Interviewer: The surface this antibody Fv covers on a mobilization protein from Gammaproteobacteria spans helices, strands and loops.

The target is: MLISSFHERQTRNNEKIKQLLNFLKEETYSDFKTLMLLFGFRDHKSLYSLLAKTERMGLIQKHVLESRTMKISLWGITSDGWRWC

The starting antibody is: VH: EVQLQESGPSLVKPSQTLSLTCSVTGDSITFKLWSWIRKFPGNKLEYMGYITGSGYTYYHPSLKSRISITRDTSKNQHYLQLSSVTTEDTATYYCANLGRGYWGEGTLVTVSA VL: DIVLTQSPATLSVTPGDSVSLSCRASQSISKSLHWYQQKSHESPRLLIKYADHLMSGIPSRFSGSGSGTDFTLSINSVETEDFGMYFCQQSRSFPYTFGGGTKLEIK

A model of the two together, with the target as the first chain:
């Protein structure tokens, strides 16, 4: 991978992480549908990737909750995530 | 700037349904998680449940058979219904966005024959 | 449910005293512990998020510390406006839970 392409991709990933964490600092938790609408992702794979990476970094955590007819996932900011940005 | 206000009857008879409205001004309810919390006599706080910006709900397991939280985004309101109330449901009821620390003024609901 | 135990139930102090309020969780909640103040006939006021972050507009005499299961809210030099109830609340798992409260009252 070219160094410039790596830096560009890393910068863009960090920007998306910052946007996610800044939103979650104000709201604490959010669901997948809200995050898709708010950030304008065009496909679910991109958002799942961001959420998975951010969670592996310890900056958010996933909560799976039962609704009346389905399970829903919420992502909440951790104290590390709150301080990261 | 953001204000939450609970409204509804202050007196409800046992076995009836308690119905409350939370009106939000200064912010949209569409992208936020909105909670209902009640404070019993003696200062005990109980988290009752929430509704998300997408309309998903969570209810405390002890209330699950009796509680309903709904919303109307066009009116910027969300609602609490608690059925089959008893005198043990006497409390001050609050709506809140806990992430931002916004709470309504609270409304005392007394359940009495 | 995660139980939050606050102690003492009541603190009687003179303005100018410094105090510490305890909140203990029944299991680790990392730093997902928040502190509220509630004065008579008012709604709760968020003081501290995530154990140690002082909210904007809250006087610097308030501070928080702790992680895991043991948390402390400290007030340096209590002022007359500080008397009232103090609650901790956890956001580590649903349902959210609150502590039983500590009443800070004038001696």
């Amino acid at each position: 991978m070219l160094i410039s392409s790596f830096h560009e991709r890393q910068t863009r990933n960090n920007e998306k992480i910052k946007q996610l964490l800044n939103f979650l600092k104000e709201e604490t938790y959010s669901d997948f549908k809200t995050l898709m609408l708010l950030f304008g992702f065009r496909d679910h794979k991109s958002l799942y990737s961001l959420l998975a990476k951010t969670e592996r970094m310890g900056l958010i955590q996933k909560h799976v909750l039962e609704s009346r007819t389905m399970k829903i996932s919420l992502w909440g900011i951790t104290s590390d995530g709150w301080r990261w940005c | 700037e953001v204000q939450l206000q609970e409204s509804g009857p202050s007196l409800v008879k046992p076995s009836q349904t308690l119905s409350l409205t939370c009106s939000v001004t200064g912010d949209s309810i569409t992208f936020k998680l909105w909670s209902w919390i009640r404070k019993f006599p003696g200062n005990k706080l109980e988290y009752m449940g929430y509704i998300t910006g997408s309309g998903y709900t969570y209810y405390h397991p002890s209330l699950k058979s009796r509680i309903s939280i709904t919303r109307d985004t066009s009116k910027n309101q969300h609602y609490l219904q608690l059925s089959s109330v008893t005198t043990e449901d006497t409390a001050t009821y609050y709506c809140a966005n806990l992430g931002r620390g916004y709470w309504g003024e609270g409304t005392l609901v007394t359940v009495s024959a | 449910d995660i139980v939050l135990t606050q102690s003492p139930a009541t603190l009687s102090v003179t303005p100018g005293d410094s105090v510490s309020l305890s909140c203990r969780a029944s299991q680790s909640i990392s730093k997902s512990l928040h502190w509220y103040q509630q004065k008579s006939h008012e709604s709760p006021r968020l003081l501290i998020k995530y154990a140690d972050h002082l909210m904007s507009g809250i006087p610097s005499r308030f501070s928080g510390s702790g992680s895991g299961t043991d948390f402390t809210l400290s007030i340096n030099s209590v002022e007359t406006e500080d008397f009232g109830m103090y609650f901790c609340q956890q956001s580590r798992s649903f349902p959210y839970t609150f502590g039983g409260g500590t009443k800070l009252e004038i001696k």

What does that surface offer?

Designer: An acidic patch at Glu26 and Glu27, a polar stretch from Asp31 to Thr34, and hydrophobic footholds at Tyr29, Leu65, Leu74 and Trp82. Antibody residues are labelled HC or LC, for heavy or light chain, and numbered sequentially along each; unlabelled residues are the target's. All structures and binding outcomes here are computed, not measured.

Interviewer: HC Ser54, in CDR-H2, hydrogen-bonds to Asp31 and Thr34 and rests against Lys33. Would HC S54G be a gain or a loss for binding?

Designer: Neither, by the prediction, so the starting design remains the current lead. The glycine backbone hydrogen-bonds to Lys33 and Thr34, which may make up for the missing hydroxyl.

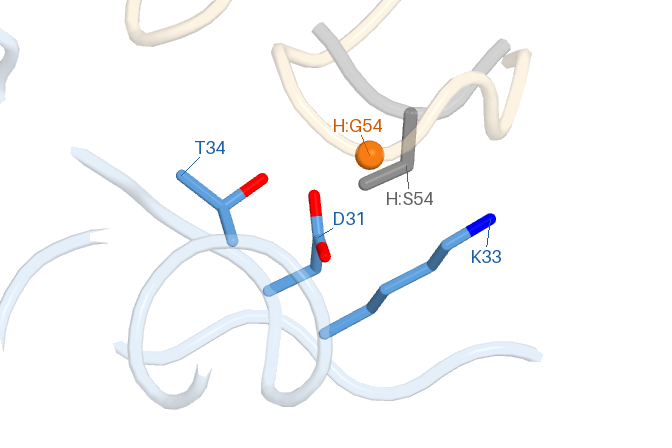
HC S54G, with the old side chain gray, the new residue orange, and target Asp31, Lys33 and Thr34 blue. These views use one predicted model apiece and draw its polar contacts as dashes; a bond that most other predictions lack is treated as absent in the text.

Interviewer: Nearby, HC Thr52 also hydrogen-bonds to Asp31. Would you keep the HC T52L candidate or drop it?

Designer: Either way; predicted binding doesn't shift, and threonine stays. Leucine lies against Asp31 without the bond, and HC Ser54 loses its bond to Thr34. Added packing may offset those losses.

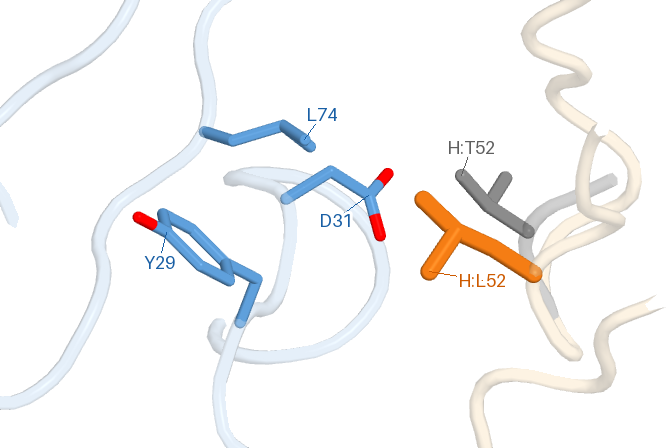
HC T52L with target Tyr29, Asp31 and Leu74.

Interviewer: LC Tyr96, in CDR-L3, sits against Tyr29. Would LC Y96P be an affinity-maturing mutation?

Designer: Yes, predicted affinity rises sharply, and this becomes the current lead. Proline only grazes Tyr29, but contacts change elsewhere: HC Leu33 meets Leu74, HC Thr52 settles against Asp31, and HC Tyr56 trades Ile72 for Lys33, while LC Tyr50 loses its bond to the Ile77 backbone. A compact, rigid residue may let the two chains seat better.

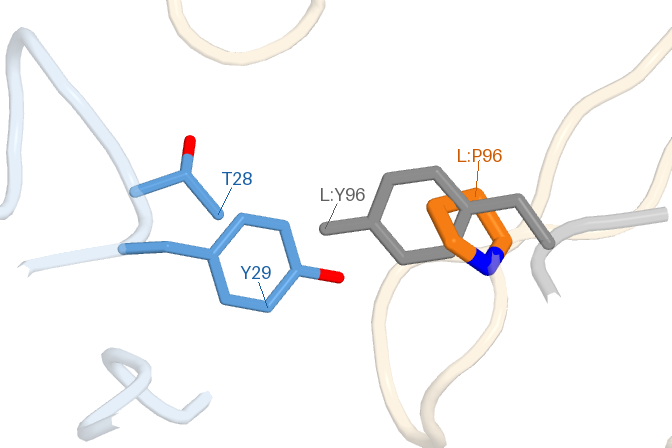
LC Y96P with target Thr28 and Tyr29.

Interviewer: HC Arg100, in CDR-H3, lies along Glu26 and Glu27 and forms salt bridges with them. Give me a call on HC R100N: keep, cut, or indifferent?

Designer: Cut; modelled binding worsens. Asparagine hydrogen-bonds to Glu27, but the salt bridges are gone. This acidic patch probably needs a long, positive partner.

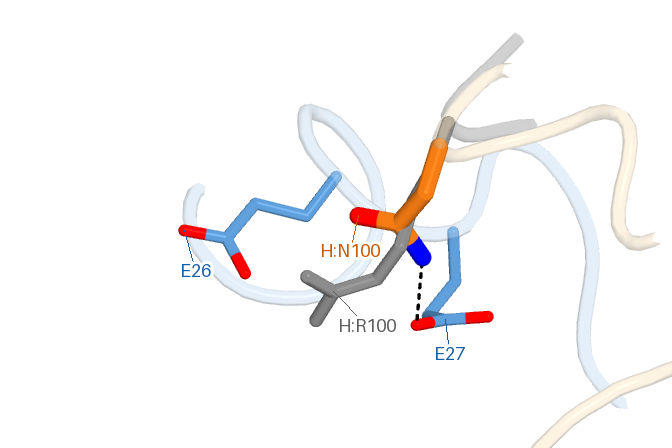
HC R100N with target Glu26 and Glu27.

Interviewer: In the current lead, HC Thr52 both hydrogen-bonds to Asp31 and presses against it. Does HC T52L reduce affinity in this background?

Designer: No, predicted affinity seems steady, and the lead is unchanged. Leucine contacts Ser30 and Asp31, again suggesting that packing can stand in for this hydrogen bond.

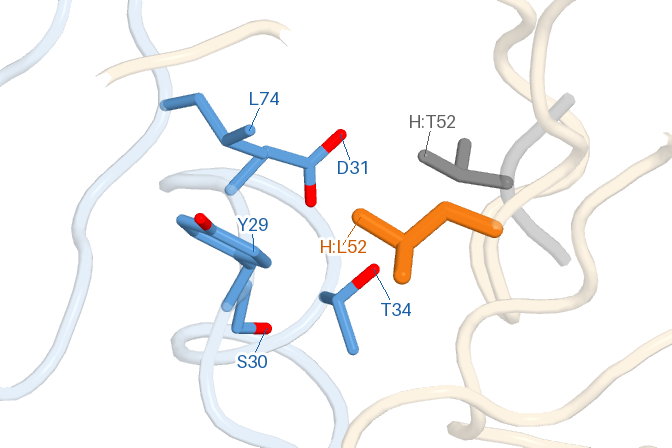
HC T52L with target Tyr29, Ser30, Asp31, Thr34 and Leu74.

Interviewer: LC His53, in CDR-L2, leans on Trp82. Is LC H53E a gain or a loss?

Designer: A predicted loss. Glutamate still reaches Trp82, and LC Lys49 joins it there. Contact alone seems insufficient: a carboxylate, which prefers water, is probably a poorer neighbour for the indole than a histidine ring is.

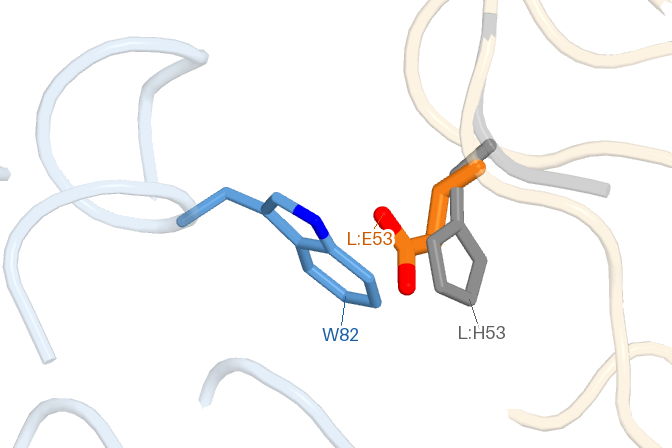
LC H53E with target Trp82.

Interviewer: HC Gly99, in CDR-H3, only skims Glu26, Glu27 and Thr28. Would you keep HC G99S or drop it?

Designer: Drop it; computed binding suffers. Serine hydrogen-bonds to Thr28 and the Glu27 backbone and presses on Glu27, while HC Arg100 loses its packing there. The new bonds may not repay crowding the arginine or restricting a loop shape that glycine allows.

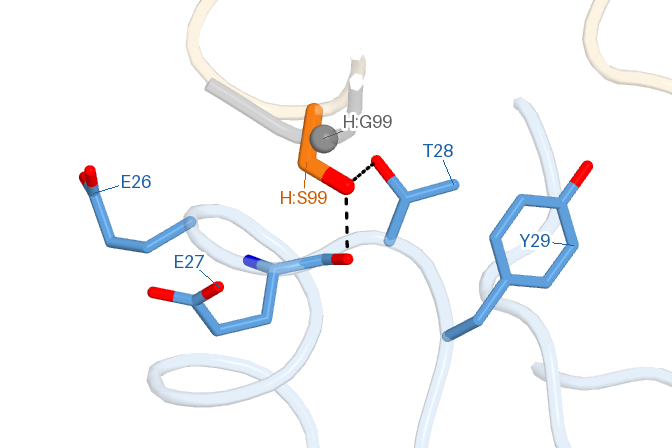
HC G99S with target Glu26, Glu27, Thr28 and Tyr29.

Interviewer: HC Tyr58, in CDR-H2, covers Leu65. Would HC Y58A count as affinity-maturing?

Designer: No, it erodes predicted affinity. Alanine hardly reaches Leu65. HC Tyr56 picks up Asp31 and Ile72, but that apparently cannot replace a broad ring against a hydrophobic side chain.

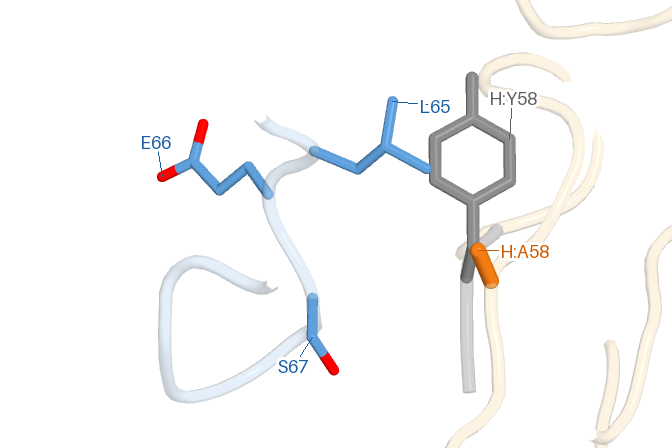
HC Y58A with target Leu65, Glu66 and Ser67.

Interviewer: HC Ser54 now hydrogen-bonds to Asp31 and touches Lys33. Your call on HC S54D: keep, cut, or indifferent?

Designer: Indifferent; predicted binding is flat, so serine stays. Aspartate makes only glancing contact with Lys33, Thr34 and Leu37, and HC Thr52 also lets go of Asp31. The bonds to Asp31 appear to contribute little overall.

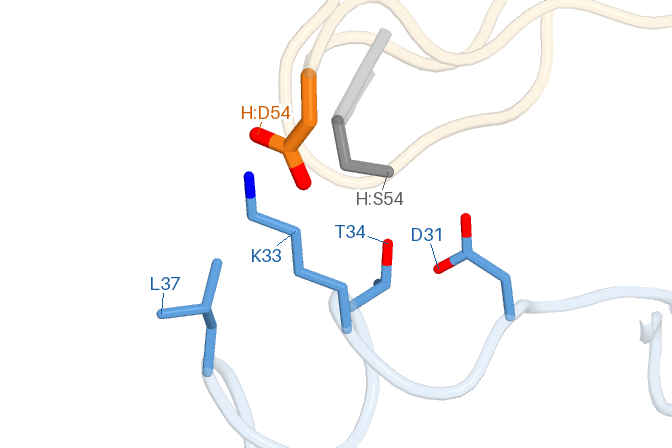
HC S54D with target Asp31, Lys33, Thr34 and Leu37.

Interviewer: Back to HC Tyr58 and its contact with Leu65. Does HC Y58D reduce affinity?

Designer: Yes, modelled affinity seems to decrease. Aspartate still contacts Leu65 and hydrogen-bonds to His63, but the antibody shifts. HC Leu33 leaves Leu74 for Glu27, Thr28 and Tyr29, and HC Thr52 loses Asp31. Together with the alanine result, this suggests the ring's hydrophobic bulk matters.

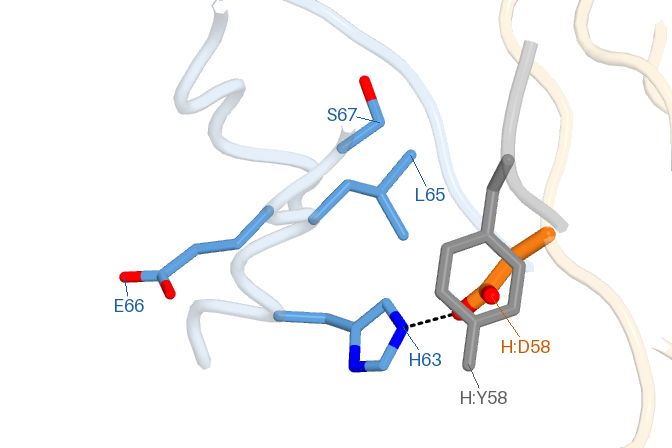
HC Y58D with target His63, Leu65, Glu66 and Ser67.

Interviewer: LC Tyr50, in CDR-L2, lies against Ser79 and Trp82, and its backbone hydrogen-bonds to Arg83. Would LC Y50L be a gain or a loss?

Designer: A large loss, in the prediction. Leucine retains only Trp82, and LC Ser30 loses its bond to Ser79. New contacts from LC Lys31 and LC Lys49 don't rescue it. A flat ring probably spans this patch as a branched side chain cannot.

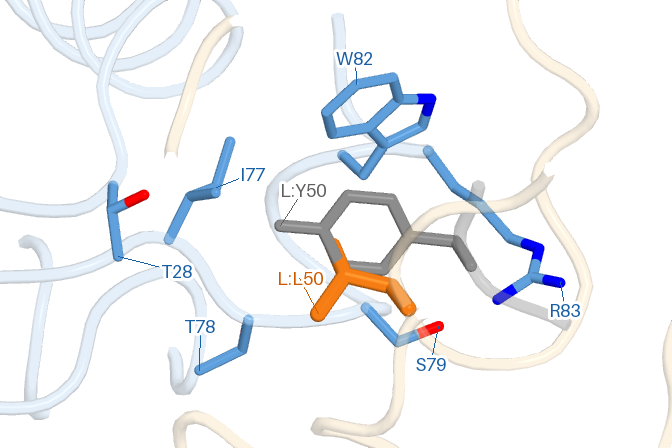
LC Y50L with target Thr28, Ile77, Thr78, Ser79, Trp82 and Arg83.

Interviewer: LC Arg92, in CDR-L3, just brushes Gln61 and His63 in the current lead. Keep LC R92Y or drop it?

Designer: Either way; expected binding doesn't move, and arginine stays. Tyrosine brushes the same residues, so neither side chain seems to contribute much.

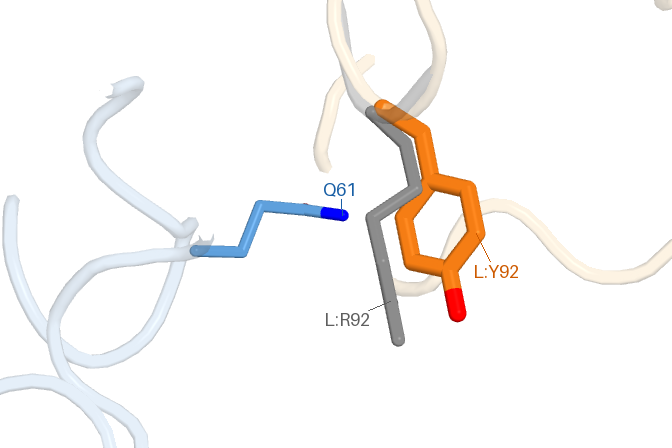
LC R92Y with target Gln61.

Interviewer: LC Ser32, in CDR-L1, makes faint contact with Ser79. Would LC S32I mature affinity?

Designer: No, it erodes predicted affinity severely. Isoleucine lightly touches Gln61, Ile77, Thr78 and Ser79, while LC Tyr50 swaps Ser79 for Ile77. The added bulk may displace that tyrosine, though the contacts don't fully explain so large a drop.

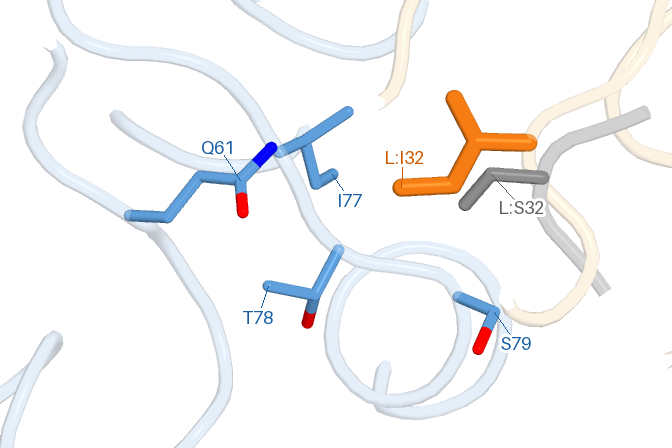
LC S32I with target Gln61, Ile77, Thr78 and Ser79.

Interviewer: HC Ser54 still bonds to Asp31 and touches Lys33. Give me a call on HC S54T: keep, cut, or indifferent?

Designer: Indifferent; computed binding is flat, and the lead stands. Threonine preserves those contacts and adds packing against Thr34. With glycine and aspartate also neutral, this position looks tolerant of small residues.

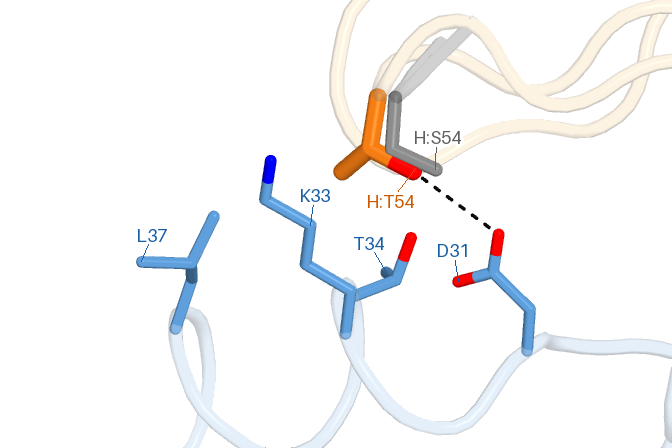
HC S54T with target Asp31, Lys33, Thr34 and Leu37.

Interviewer: HC Tyr56, in CDR-H2, rests on Lys33. Does HC Y56G reduce affinity?

Designer: No, predicted affinity seems to increase, and this candidate becomes the current lead. Glycine scarcely reaches Asp31, but HC Ser54 now nestles against Thr34. HC Leu33 gives up Leu74 for Tyr29, and its backbone hydrogen-bonds to Glu27. Removing the ring may free the neighbouring residues to fit more closely.

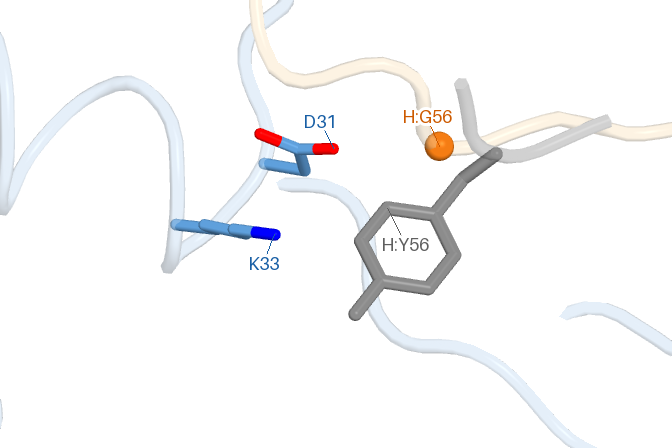
HC Y56G with target Asp31 and Lys33.

Interviewer: Which candidate is best overall?

Designer: The one carrying LC Y96P/HC Y56G. It is predicted to bind far better than the start, and its interface is modelled with confidence.

Its sequence is: VH: EVQLQESGPSLVKPSQTLSLTCSVTGDSITFKLWSWIRKFPGNKLEYMGYITGSGGTYYHPSLKSRISITRDTSKNQHYLQLSSVTTEDTATYYCANLGRGYWGEGTLVTVSA VL: DIVLTQSPATLSVTPGDSVSLSCRASQSISKSLHWYQQKSHESPRLLIKYADHLMSGIPSRFSGSGSGTDFTLSINSVETEDFGMYFCQQSRSFPPTFGGGTKLEIK

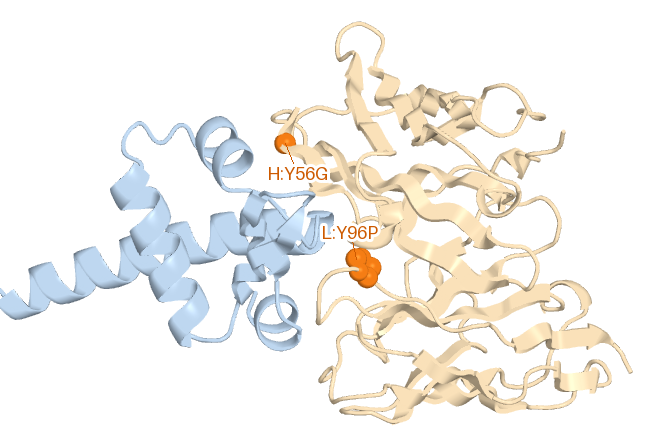
The final complex, with the target pale blue, the antibody pale orange, and the side chains that differ from the start as orange spheres.

Interviewer: What does this target want from a binder?

Designer: The predictions favor a long positive side chain, HC Arg100, at Glu26 and Glu27, and rings on the hydrophobic patches: HC Tyr58 on Leu65, LC Tyr50 across Ser79 and Trp82, and LC His53 on Trp82. In the final model, HC Phe31 also covers Thr34, Leu37 and Leu38, and LC Phe94 covers Tyr29, His63, Leu65 and Leu74, though no mutation tests either.

They also favor small residues in particular places: proline at LC 96, glycine at HC 56 and HC 99, and serine at LC 32. HC 52, HC 54 and LC 92 accept the substitutions tried without benefit. The predictions argue against neutralizing HC Arg100, replacing the rings at HC 58, LC 50 or LC 53 with acidic or aliphatic side chains, and adding bulk at HC 99 or LC 32, even where that brings new hydrogen bonds.